The target is a LytR/AlgR family response regulator transcription factor from Fournierella sp.

Target sequence: MRFAVCDDQQKFVDRTLEELRRYVTHRGETFEGEGFTDPEQFAARCWQELFDAIVLDVEMPKKNGIKTAQEIHAAQPKTPIIFMTSFLQYGPESLKVNAFRYVLKQNFEVDFPDALDALWEMKFPRRDTLCLDVKSERQEFELGKILSIEIQAHILILWLEGEQQPVFAKGPTLKKLAKELETKGFVRPHNSFLINMAHISHVEKDRFVLDNGQIIQGSQRYYVEARRRYVLWKGERL

Starting minibinder sequence: MSPHPFSDFGLTDDDEDILLEALDDFWDAFNREHPALARIIDEGSNEEQIAYVRLQRELMRAHVRRNLPAVREYLARRRGQ

The two are predicted to dock like this:
């Protein structure tokens, strides 16, 4: 991730870049940072290099930070800007420059990590995962890659996108998984099965056909509600 | 593909659901009596795991078939509740 920091105080530029470096590297990403104390050099640089995010001081003596942000927005309209300020009174004007976050310099130790957490979620939205025991080791499975989960004899049988063989796991009961996953795009067409609605190819009489060709026969107890949920889910995505 | 291990036993879908839930005690006892087989899921290759899951399906079918009159009586009591 590439960051630019612009503040007329070099000590603050250095502090901000070091916090960004710690934050980004702790999360396993490569950090690249450029610091500026001159807003004119910063604006010129933004026409040459695309940044993933910008940290900009509002209160610079040579040039208003709001005006600088307007120039940056012209050069990089999609780049989020985190404003640093000593004053609470900048709300309305920050809306005009589409600020991503405000950070009070007095609250840097709290506000800046919170702003970075929000930025990280925007850049790397977490995929929902399911944690299960595979061969006595904890493994995480991205929910979007799971086509179906079957239970047999206390064994969870997972069918994954692009895999020709199932994964065998131990974990909670299918009833507990159904309760957890039914809010996350899964339906229960049968007492022994959960299926991912995103991987349903089509619905036939009393059964679901998955994208991998798997056929899941719905049971009388579960089928009608599972079909109803799928129809609603599909309709919302049009 | 057959998603129901008892599809040829003349049971309803609701009967199969009740029966699969009731087999938990059977599997608990089986795993205690056969710990080396139970460890296949933790220690076996994927091919061994697949073979074991298929064996479990056949053992479950054989157990239900041998006990079908008692199974039907159990299912009738559960439907009445």
């Amino acid at each position: 991730m590439r960051f630019a920091v612009c503040d007329d105080q070099q000590k603050f530029v250095d502090r901000t870049l070091e916090e960004l470096r710690r934050y980004v590297t702790h999360r396993g990403e490569t950090f690249e940072g450029e610091g500026f104390t001159d807003p004119e050099q910063f604006a010129a640089r933004c026409w040459q290099e695309l940044f993933d995010a910008i940290v900009l001081d509002v209160e610079m003596p040579k040039k208003n930070g709001i005006k600088t942000a307007q120039e940056i927005h012209a050069a990089q309209p999609k780049t989020p800007i985190i404003f640093m300020t000593s004053f609470l009174q900048y709300g309305p004007e920050s809306l005009k420059v589409n600020a991503f976050r405000y950070v009070l310099k007095q609250n840097f130790e709290v506000d800046f990590p919170d702003a970075l957490d929000a930025l990280w979620e925007m850049k790397f939205p977490r995929r929902d995962t399911l944690c299960l025991d595979v061969k006595s080791e904890r493994q995480e499975f991205e929910l979007g890659k799971i086509l179906s989960i079957e239970i047999q004899a206390h064994i969870l049988i997972l069918w994954l996108e692009g895999e020709q063989q199932p994964v065998f796991a131990k974990g909670p009961t299918l009833k507990k998984l159904a309760k957890e996953l039914e809010t996350k795009g899964f339906v229960r067409p049968h007492n022994s099965f959960l299926i991912n609605m995103a991987h349903i190819s089509h619905v036939e009489k009393d059964r679901f056909v998955l994208d991998n060709g798997q056929i899941i026969q719905g049971s009388q107890r579960y089928y009608v509600e599972a079909r109803r949920r799928y129809v609603l889910w599909k309709g919302e995505r049009l | 593909m057959s998603p129901h291990p008892f599809s040829d036993f003349g049971l309803t879908d609701d009967d199969e659901d009740i029966l699969l839930e009731a087999l938990d005690d059977f599997w608990d006892a089986f795993n205690r009596e056969h710990p080396a087989l139970a460890r296949i899921i933790d220690e076996g290759s994927n091919e061994e795991q697949i073979a074991y899951v298929r064996l479990q399906r056949e053992l479950m079918r054989a157990h239900v078939r041998r006990n079908l009159p008692a199974v039907r009586e159990y299912l009738a009591r559960r439907r009445g509740q």

All structures and outcomes here are computed predictions, untested by experiment.

What does Asp13→Asn + Val53→Tyr do to the starting binder?

Prediction: The variant outperforms it in silico and becomes the current lead. On binder helix 3, Tyr53 keeps valine's contact with target Phe168 and its backbone hydrogen bond to Gln152. The larger side chain also lies against target Glu150, Gln152 and Ile157 and hydrogen-bonds to Glu150, so a ring with a polar tip seems to suit this mixed surface. On helix 1, position 13 shifts its hydrogen bond from the backbone of target Gln220 to that of Gly218. Either edit could supply the gain.

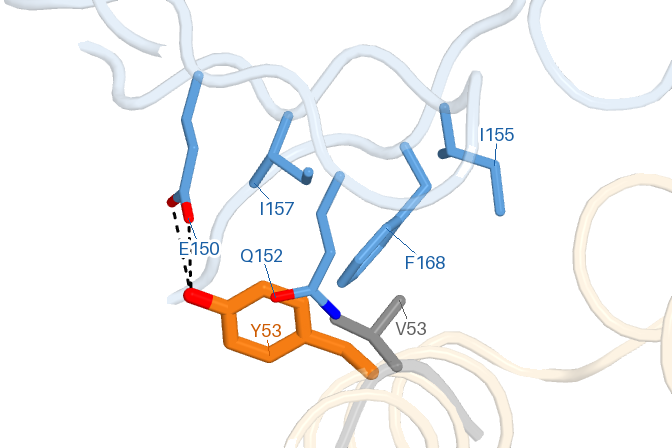
Val53→Tyr, with the old side chain gray, the new one orange, and target Glu150, Gln152, Ile157 and Phe168 blue. These views use one predicted model apiece and draw its polar contacts as dashes; the description keeps to bonds found in a majority of the models.

How does Glu21→Ala + Asn46→Thr compare with the current lead?

Prediction: It is strongly disfavored by the calculation, which finds no reliable placement for the binder. In the current lead, Glu21 on helix 1 forms a salt bridge with target Arg221, while Asn46 on helix 3 rests against target Gln165 and hydrogen-bonds to the Pro166 backbone. Alanine cannot pair with arginine, and the shorter, branched threonine may not reach that backbone.

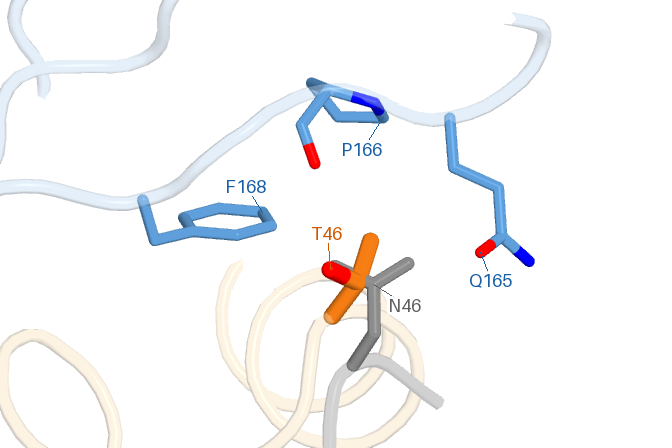
Asn46→Thr, overlaid on the current lead's pose, near target Gln165, Pro166 and Phe168.

What happens with Gly44→Gln + Tyr53→Phe?

Prediction: This pair underperforms badly in silico, leaving the binding geometry uncertain. Binder Gly44 lies in the loop before helix 3, where its backbone hydrogen-bonds to target Lys135, and glutamine may not adopt the same turn. Phenylalanine keeps the ring at 53 but lacks the hydroxyl to bond with target Glu150. Either change might be responsible.

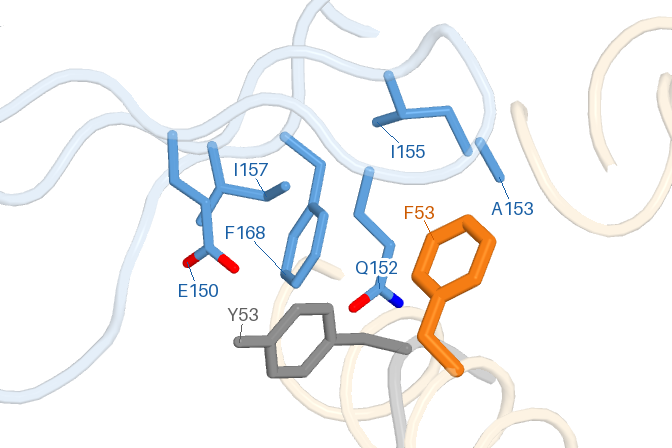
Tyr53→Phe, overlaid on the current lead's pose, among target Glu150, Gln152, Ile157 and Phe168.

What about Asn46→Leu + Gln56→His, both on helix 3?

Prediction: The calculation heavily disfavors the variant and yields no dependable complex. Leucine's side chain cannot reproduce the hydrogen bond from binder Asn46 to the backbone of target Pro166, and histidine may alter the one from Gln56 to target Gln152. These explanations rest on the old contacts alone.

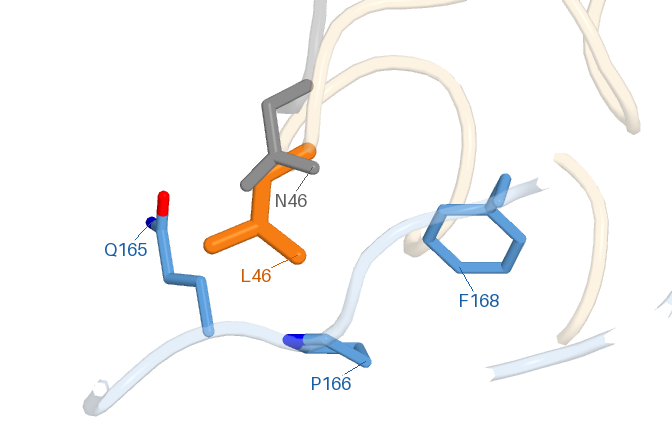
Asn46→Leu, placed in the current lead's pose, beside target Gln165, Pro166 and Phe168.

How does Glu21→Arg + Met60→Tyr fare?

Prediction: It underperforms by a wide margin in silico, with no convincing docked arrangement. Arginine at binder position 21 puts a positive charge where glutamate pairs with target Arg221, probably turning attraction into repulsion. On helix 3, a rigid tyrosine may also fit poorly where the flexible Met60 meets target Gln152.

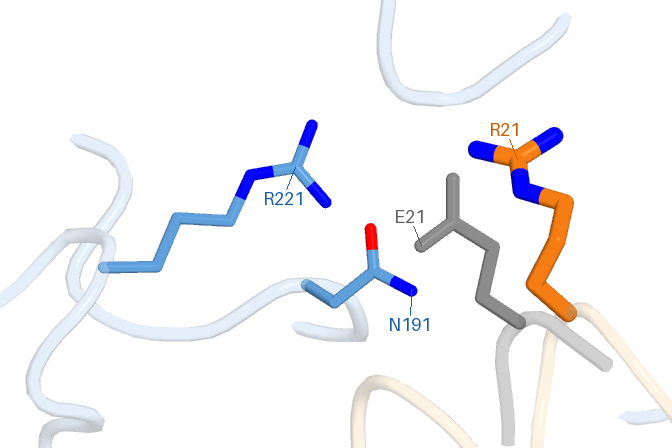
Glu21→Arg, overlaid on the current lead's pose, near target Asn191 and Arg221.

What is the effect of Asp17→Asn + Arg57→Phe?

Prediction: The pair is sharply disfavored by the calculation, and the binder's position is unresolved. Asp17 on helix 1 nestles against target Asn191 and Ser219, hydrogen-bonding to the former's backbone and to the serine. Asparagine is similar in size but loses the charge and replaces an acceptor with a donor, which may upset these bonds. Arg57 on helix 3 only grazes target Gln152, though an aromatic ring there could carry its own cost.

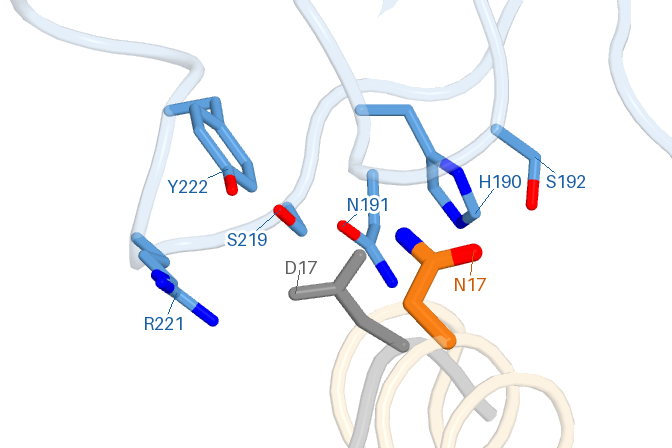
Asp17→Asn, placed in the current lead's pose, among target His190, Asn191, Ser219 and Arg221.

And Asp17→Tyr + Asp28→Glu?

Prediction: In silico this variant greatly underperforms, and no trustworthy complex emerges. Tyrosine is probably too bulky for the polar niche that binder Asp17 occupies by target Asn191 and Ser219. Farther along helix 1, glutamate keeps the charge of Asp28, but its extra length may misalign the hydrogen bond to target His154.

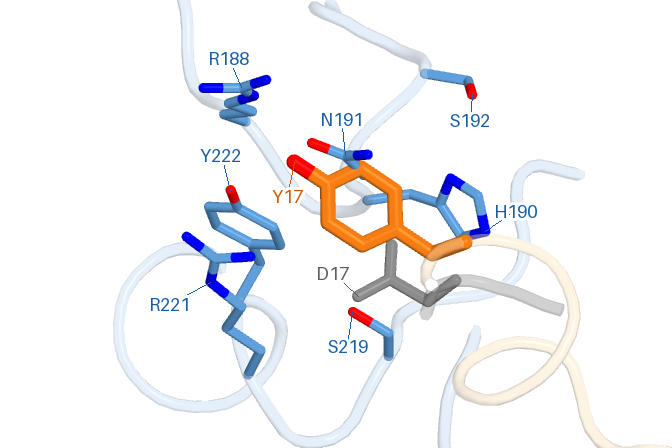
Asp17→Tyr, overlaid on the current lead's pose, among target His190, Asn191, Ser219 and Tyr222.

What comes of Tyr52→Leu + Gln56→His?

Prediction: The variant is favored by the calculation, and both helix 3 edits join the current lead. Position 56 exchanges a hydrogen bond to target Gln152 for packing against Ala153. Neither residue at 52 makes lasting contact with the target, so any effect there is probably indirect. Elsewhere, binder Leu20 gains contact with target Ile151, and several hydrogen bonds rearrange. Since His56 is acceptable here, Asn46→Leu looks the likelier problem in its earlier pairing.

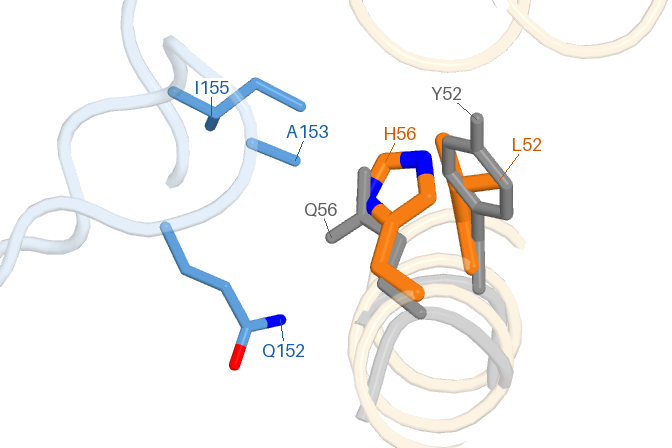
Tyr52→Leu + Gln56→His, shown with target Gln152, Ala153 and Ile155.

How does the binder respond to Glu47→Gln + Met60→Phe?

Prediction: It underperforms severely in silico. Binder Met60 leans on target Gln152, whereas phenylalanine makes no consistent contact, and neither does either residue at 47. Although both edits are on helix 3, Leu20 on helix 1 loses its packing with target Ile151 and Asn191. That suggests a change in how the whole binder sits, though the local contacts hardly explain so large a drop.

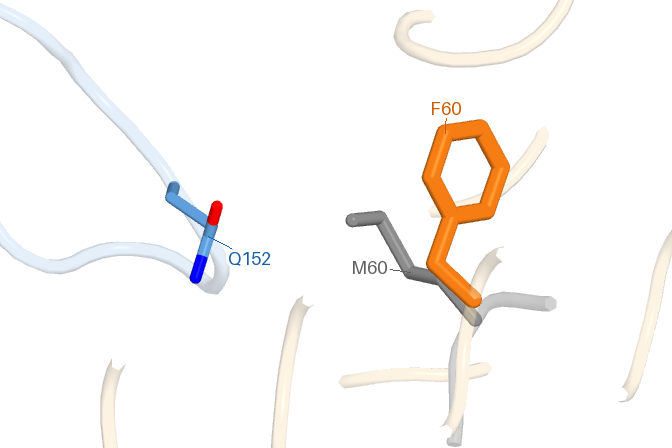
Met60→Phe next to target Gln152.

What does Leu20→Ser + Ala38→Met do?

Prediction: This variant outperforms the current lead in silico and replaces it. On helix 1, Ser20 trades leucine's packing against target Ile151 and Asn191 for a hydrogen bond to Asn191. On helix 2, Met38 reaches target Ile155, which alanine does not steadily touch. Each edit plausibly matches its neighbor, hydroxyl to amide and nonpolar chain to nonpolar chain, but their shares cannot be separated. Binder Asp28 also regains a hydrogen bond to target His154.

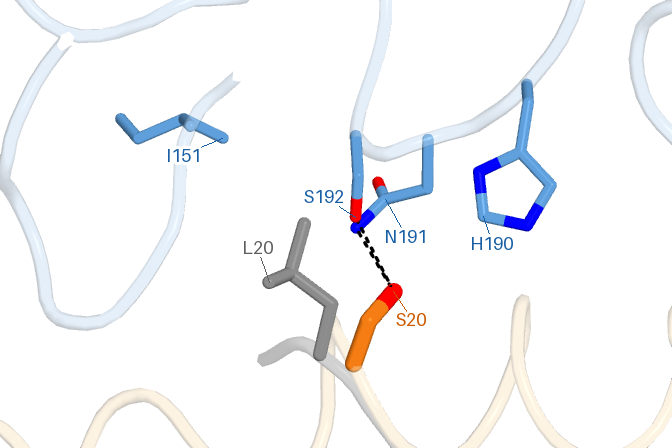
Leu20→Ser beside target Ile151, His190, Asn191 and Ser192.

What follows from Ile18→Glu + Asp42→Tyr?

Prediction: The calculation strongly disfavors it. Asp42 on binder helix 2 forms a salt bridge with target Lys170, while the uncharged tyrosine only brushes Lys135, Ser136 and Lys170. Binder Asn46 also loses its hold on target Gln165 and Pro166. Position 18 on helix 1 stays at the fringe of target Arg221, so the lost charge pair is the more plausible cause.

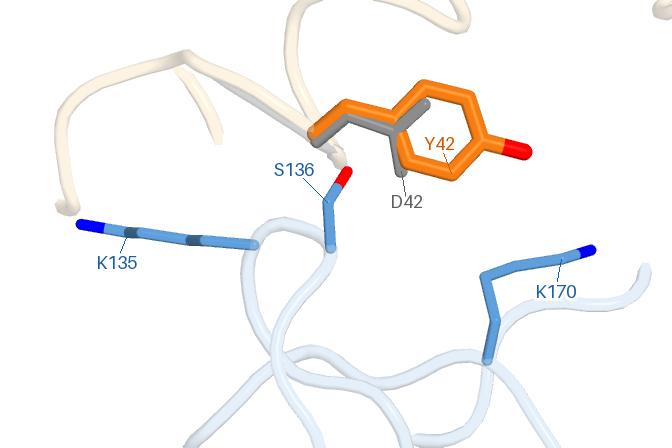
Asp42→Tyr near target Lys135, Ser136 and Lys170.

Where does Glu16→Asp + Arg79→Lys leave the design?

Prediction: It performs about equally in silico, and the current lead stays. The shorter acid at 16 on helix 1 still hydrogen-bonds to target His190, suggesting some tolerance for length. Position 79, near the end of helix 3, has no persistent target contact with either basic residue.

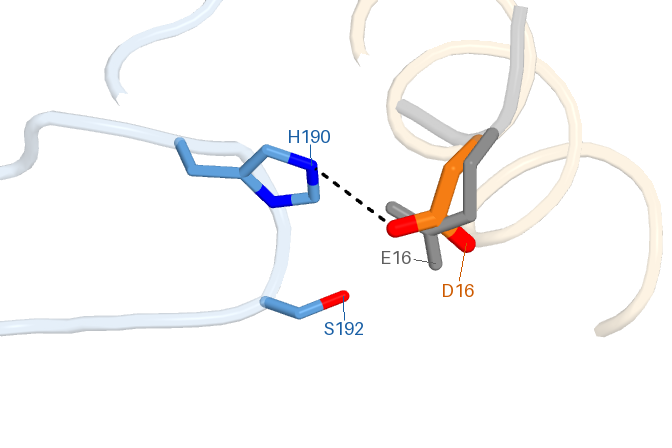
Glu16→Asp beside target His190 and Ser192.

How does Asp24→Gln + Asn46→Leu turn out?

Prediction: This combination is heavily disfavored by the calculation. Gln24 on helix 1 preserves aspartate's packing and backbone hydrogen bond with target His154, although binder Trp27 loses touch with that histidine. Leu46 lies against target Gln165 and Phe168 but makes no bond to the Pro166 backbone. Every variant replacing Asn46 suggests that its amide matters, though each carries a second edit.

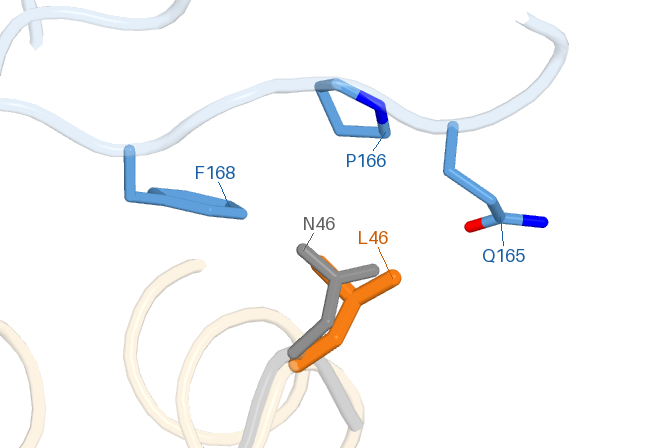
Asn46→Leu with target Gln165, Pro166 and Phe168.

What about Leu55→Tyr + Glu73→Ala?

Prediction: The calculation neither favors nor disfavors the pair appreciably, and it is not carried forward. Both positions are on binder helix 3 and lack sustained target contact before and after, which probably explains why such different side chains are tolerated.

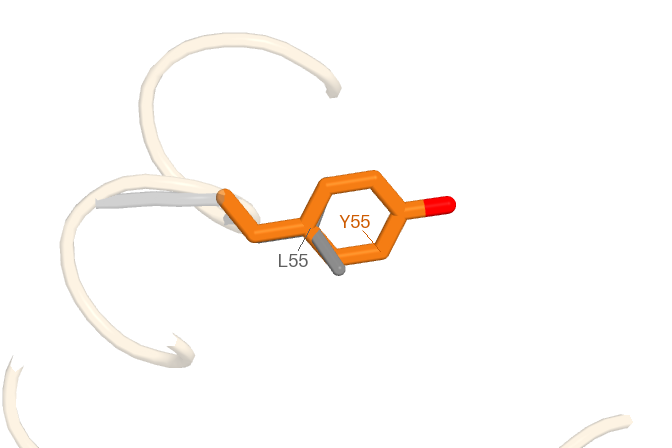
Leu55→Tyr, with no target residue near enough to draw.

What results from Asp28→Gln + Tyr53→Glu?

Prediction: The variant underperforms in silico. Binder Gln28 touches target His154 without aspartate's hydrogen bond. Glu53 retains the backbone bond to target Gln152 and contact with Phe168, but loses tyrosine's broader packing and its bond to Glu150, and brings a like charge near that acid. Binder Arg57 gains a salt bridge with target Glu150 and a hydrogen bond to Gln152, apparently too little to compensate.

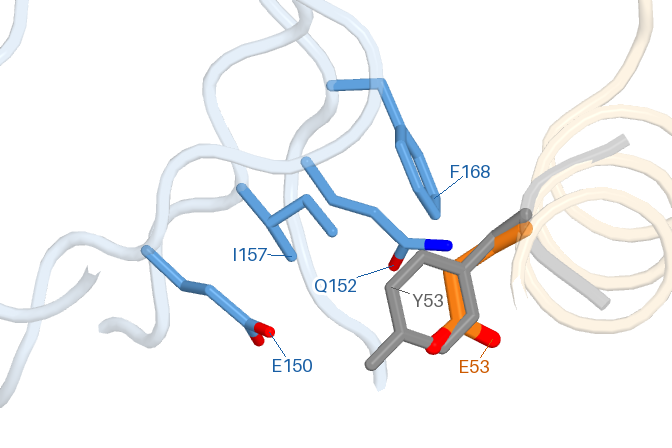
Tyr53→Glu among target Glu150, Gln152, Ile157 and Phe168.

How does Glu16→Ile + Ser20→Glu, on helix 1, compare?

Prediction: By a large margin, it is disfavored by the calculation. Isoleucine gives up the hydrogen bond from binder position 16 to target His190, and the longer Glu20 bonds to target Ser192 instead of Asn191. Binder Asn13 loses its bond to the target Gly218 backbone, and Asp17 loses contacts with target His190 and Arg221, so the disturbance seems to spread through this polar network.

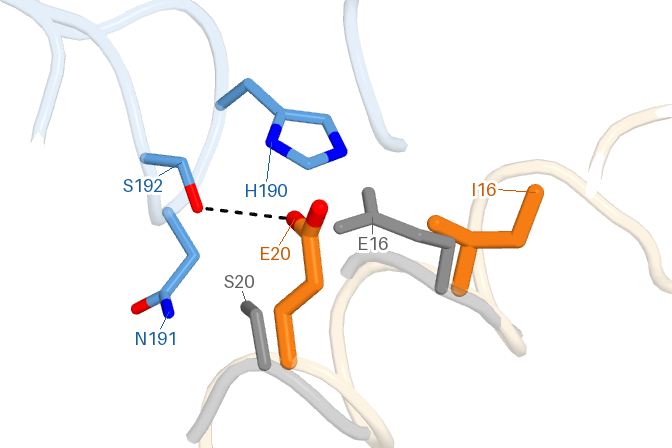
Glu16→Ile + Ser20→Glu near target His190, Asn191 and Ser192.

What happens with Ser20→Ala + Arg78→Lys?

Prediction: It underperforms the current lead in silico. Lacking a hydroxyl, binder Ala20 loses the hydrogen bond to target Asn191 and only skims the surface, while Asp24 loses contacts with target His154. On helix 3, Lys78 avoids the close approach of Arg78 to the similarly charged target Arg221, but any relief appears to be outweighed.

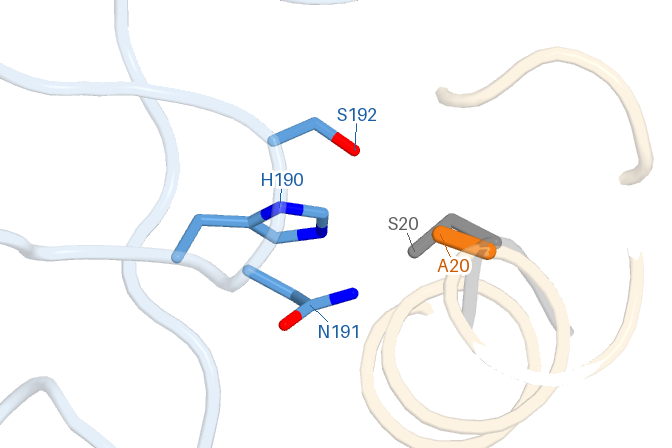
Ser20→Ala beside target His190, Asn191 and Ser192.

What is the effect of Asp24→Asn + Trp27→Leu?

Prediction: These helix 1 edits are disfavored by the calculation. Asn24 shifts from target His154 to Gln152 and Ala153, bonding to the latter's backbone. Leu27 touches only target Ala153, whereas the broad tryptophan ring also covers His154. The salt bridge from binder Glu21 to target Arg221 and the bond from Asp28 to target His154 disappear too, suggesting that the helix settles differently.

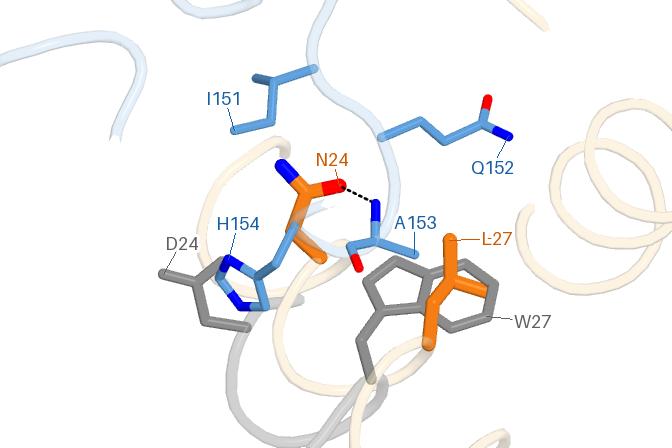
Asp24→Asn + Trp27→Leu, with the old binder overlaid on the new pose, near target Ile151, Gln152, Ala153 and His154.

Which design comes out best overall?

Prediction: The current lead, carrying Asp13→Asn + Leu20→Ser + Ala38→Met + Tyr52→Leu + Val53→Tyr + Gln56→His, far outperforms the starting binder in silico, and its interface is modelled with confidence.

Final sequence: MSPHPFSDFGLTNDDEDILSEALDDFWDAFNREHPALMRIIDEGSNEEQIALYRLHRELMRAHVRRNLPAVREYLARRRGQ

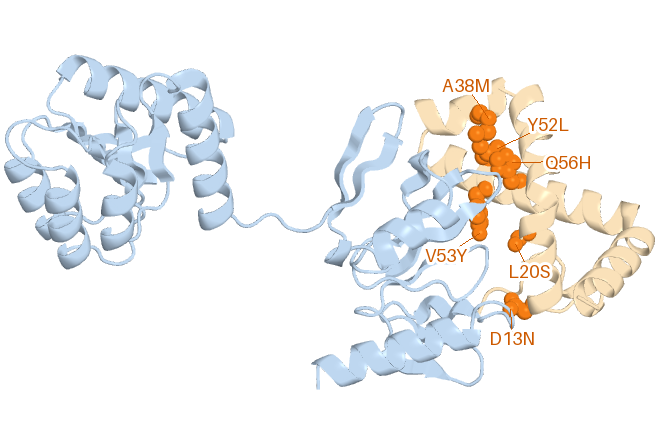
The final complex, with the target pale blue, the binder pale orange and the side chains that differ from the start as orange spheres.

What does this target want from a binder?

Prediction: Because the edits come in pairs, preferences at single positions are inferences. Along binder helix 1, the predictions favor closely fitted polar side chains: Asp17 against target Asn191, Ser219 and Arg221, Glu21 paired with target Arg221, either acid at 16 for target His190, and a small hydroxyl at 20 for target Asn191. Binder Asp24, Trp27 and Asp28 gather around target His154.

On helices 2 and 3, they favor tyrosine at 53, offering a ring to target Ile157 and Phe168 and a hydroxyl to Glu150. An acid at 42 meets target Lys170, and an amide at 46 meets the target Pro166 backbone. Binder Met38 and His56, against target Ile155 and Ala153 respectively, also belong to favored variants.

The predictions argue against removing or reversing the charges that face target Arg221 and Lys170, swapping the hydrogen-bonding groups at binder positions 16, 20, 46 and 53 for nonpolar ones, replacing the loop's Gly44, or putting an aromatic ring in place of Met60. Binder positions 55, 73 and 79 appear to leave more freedom.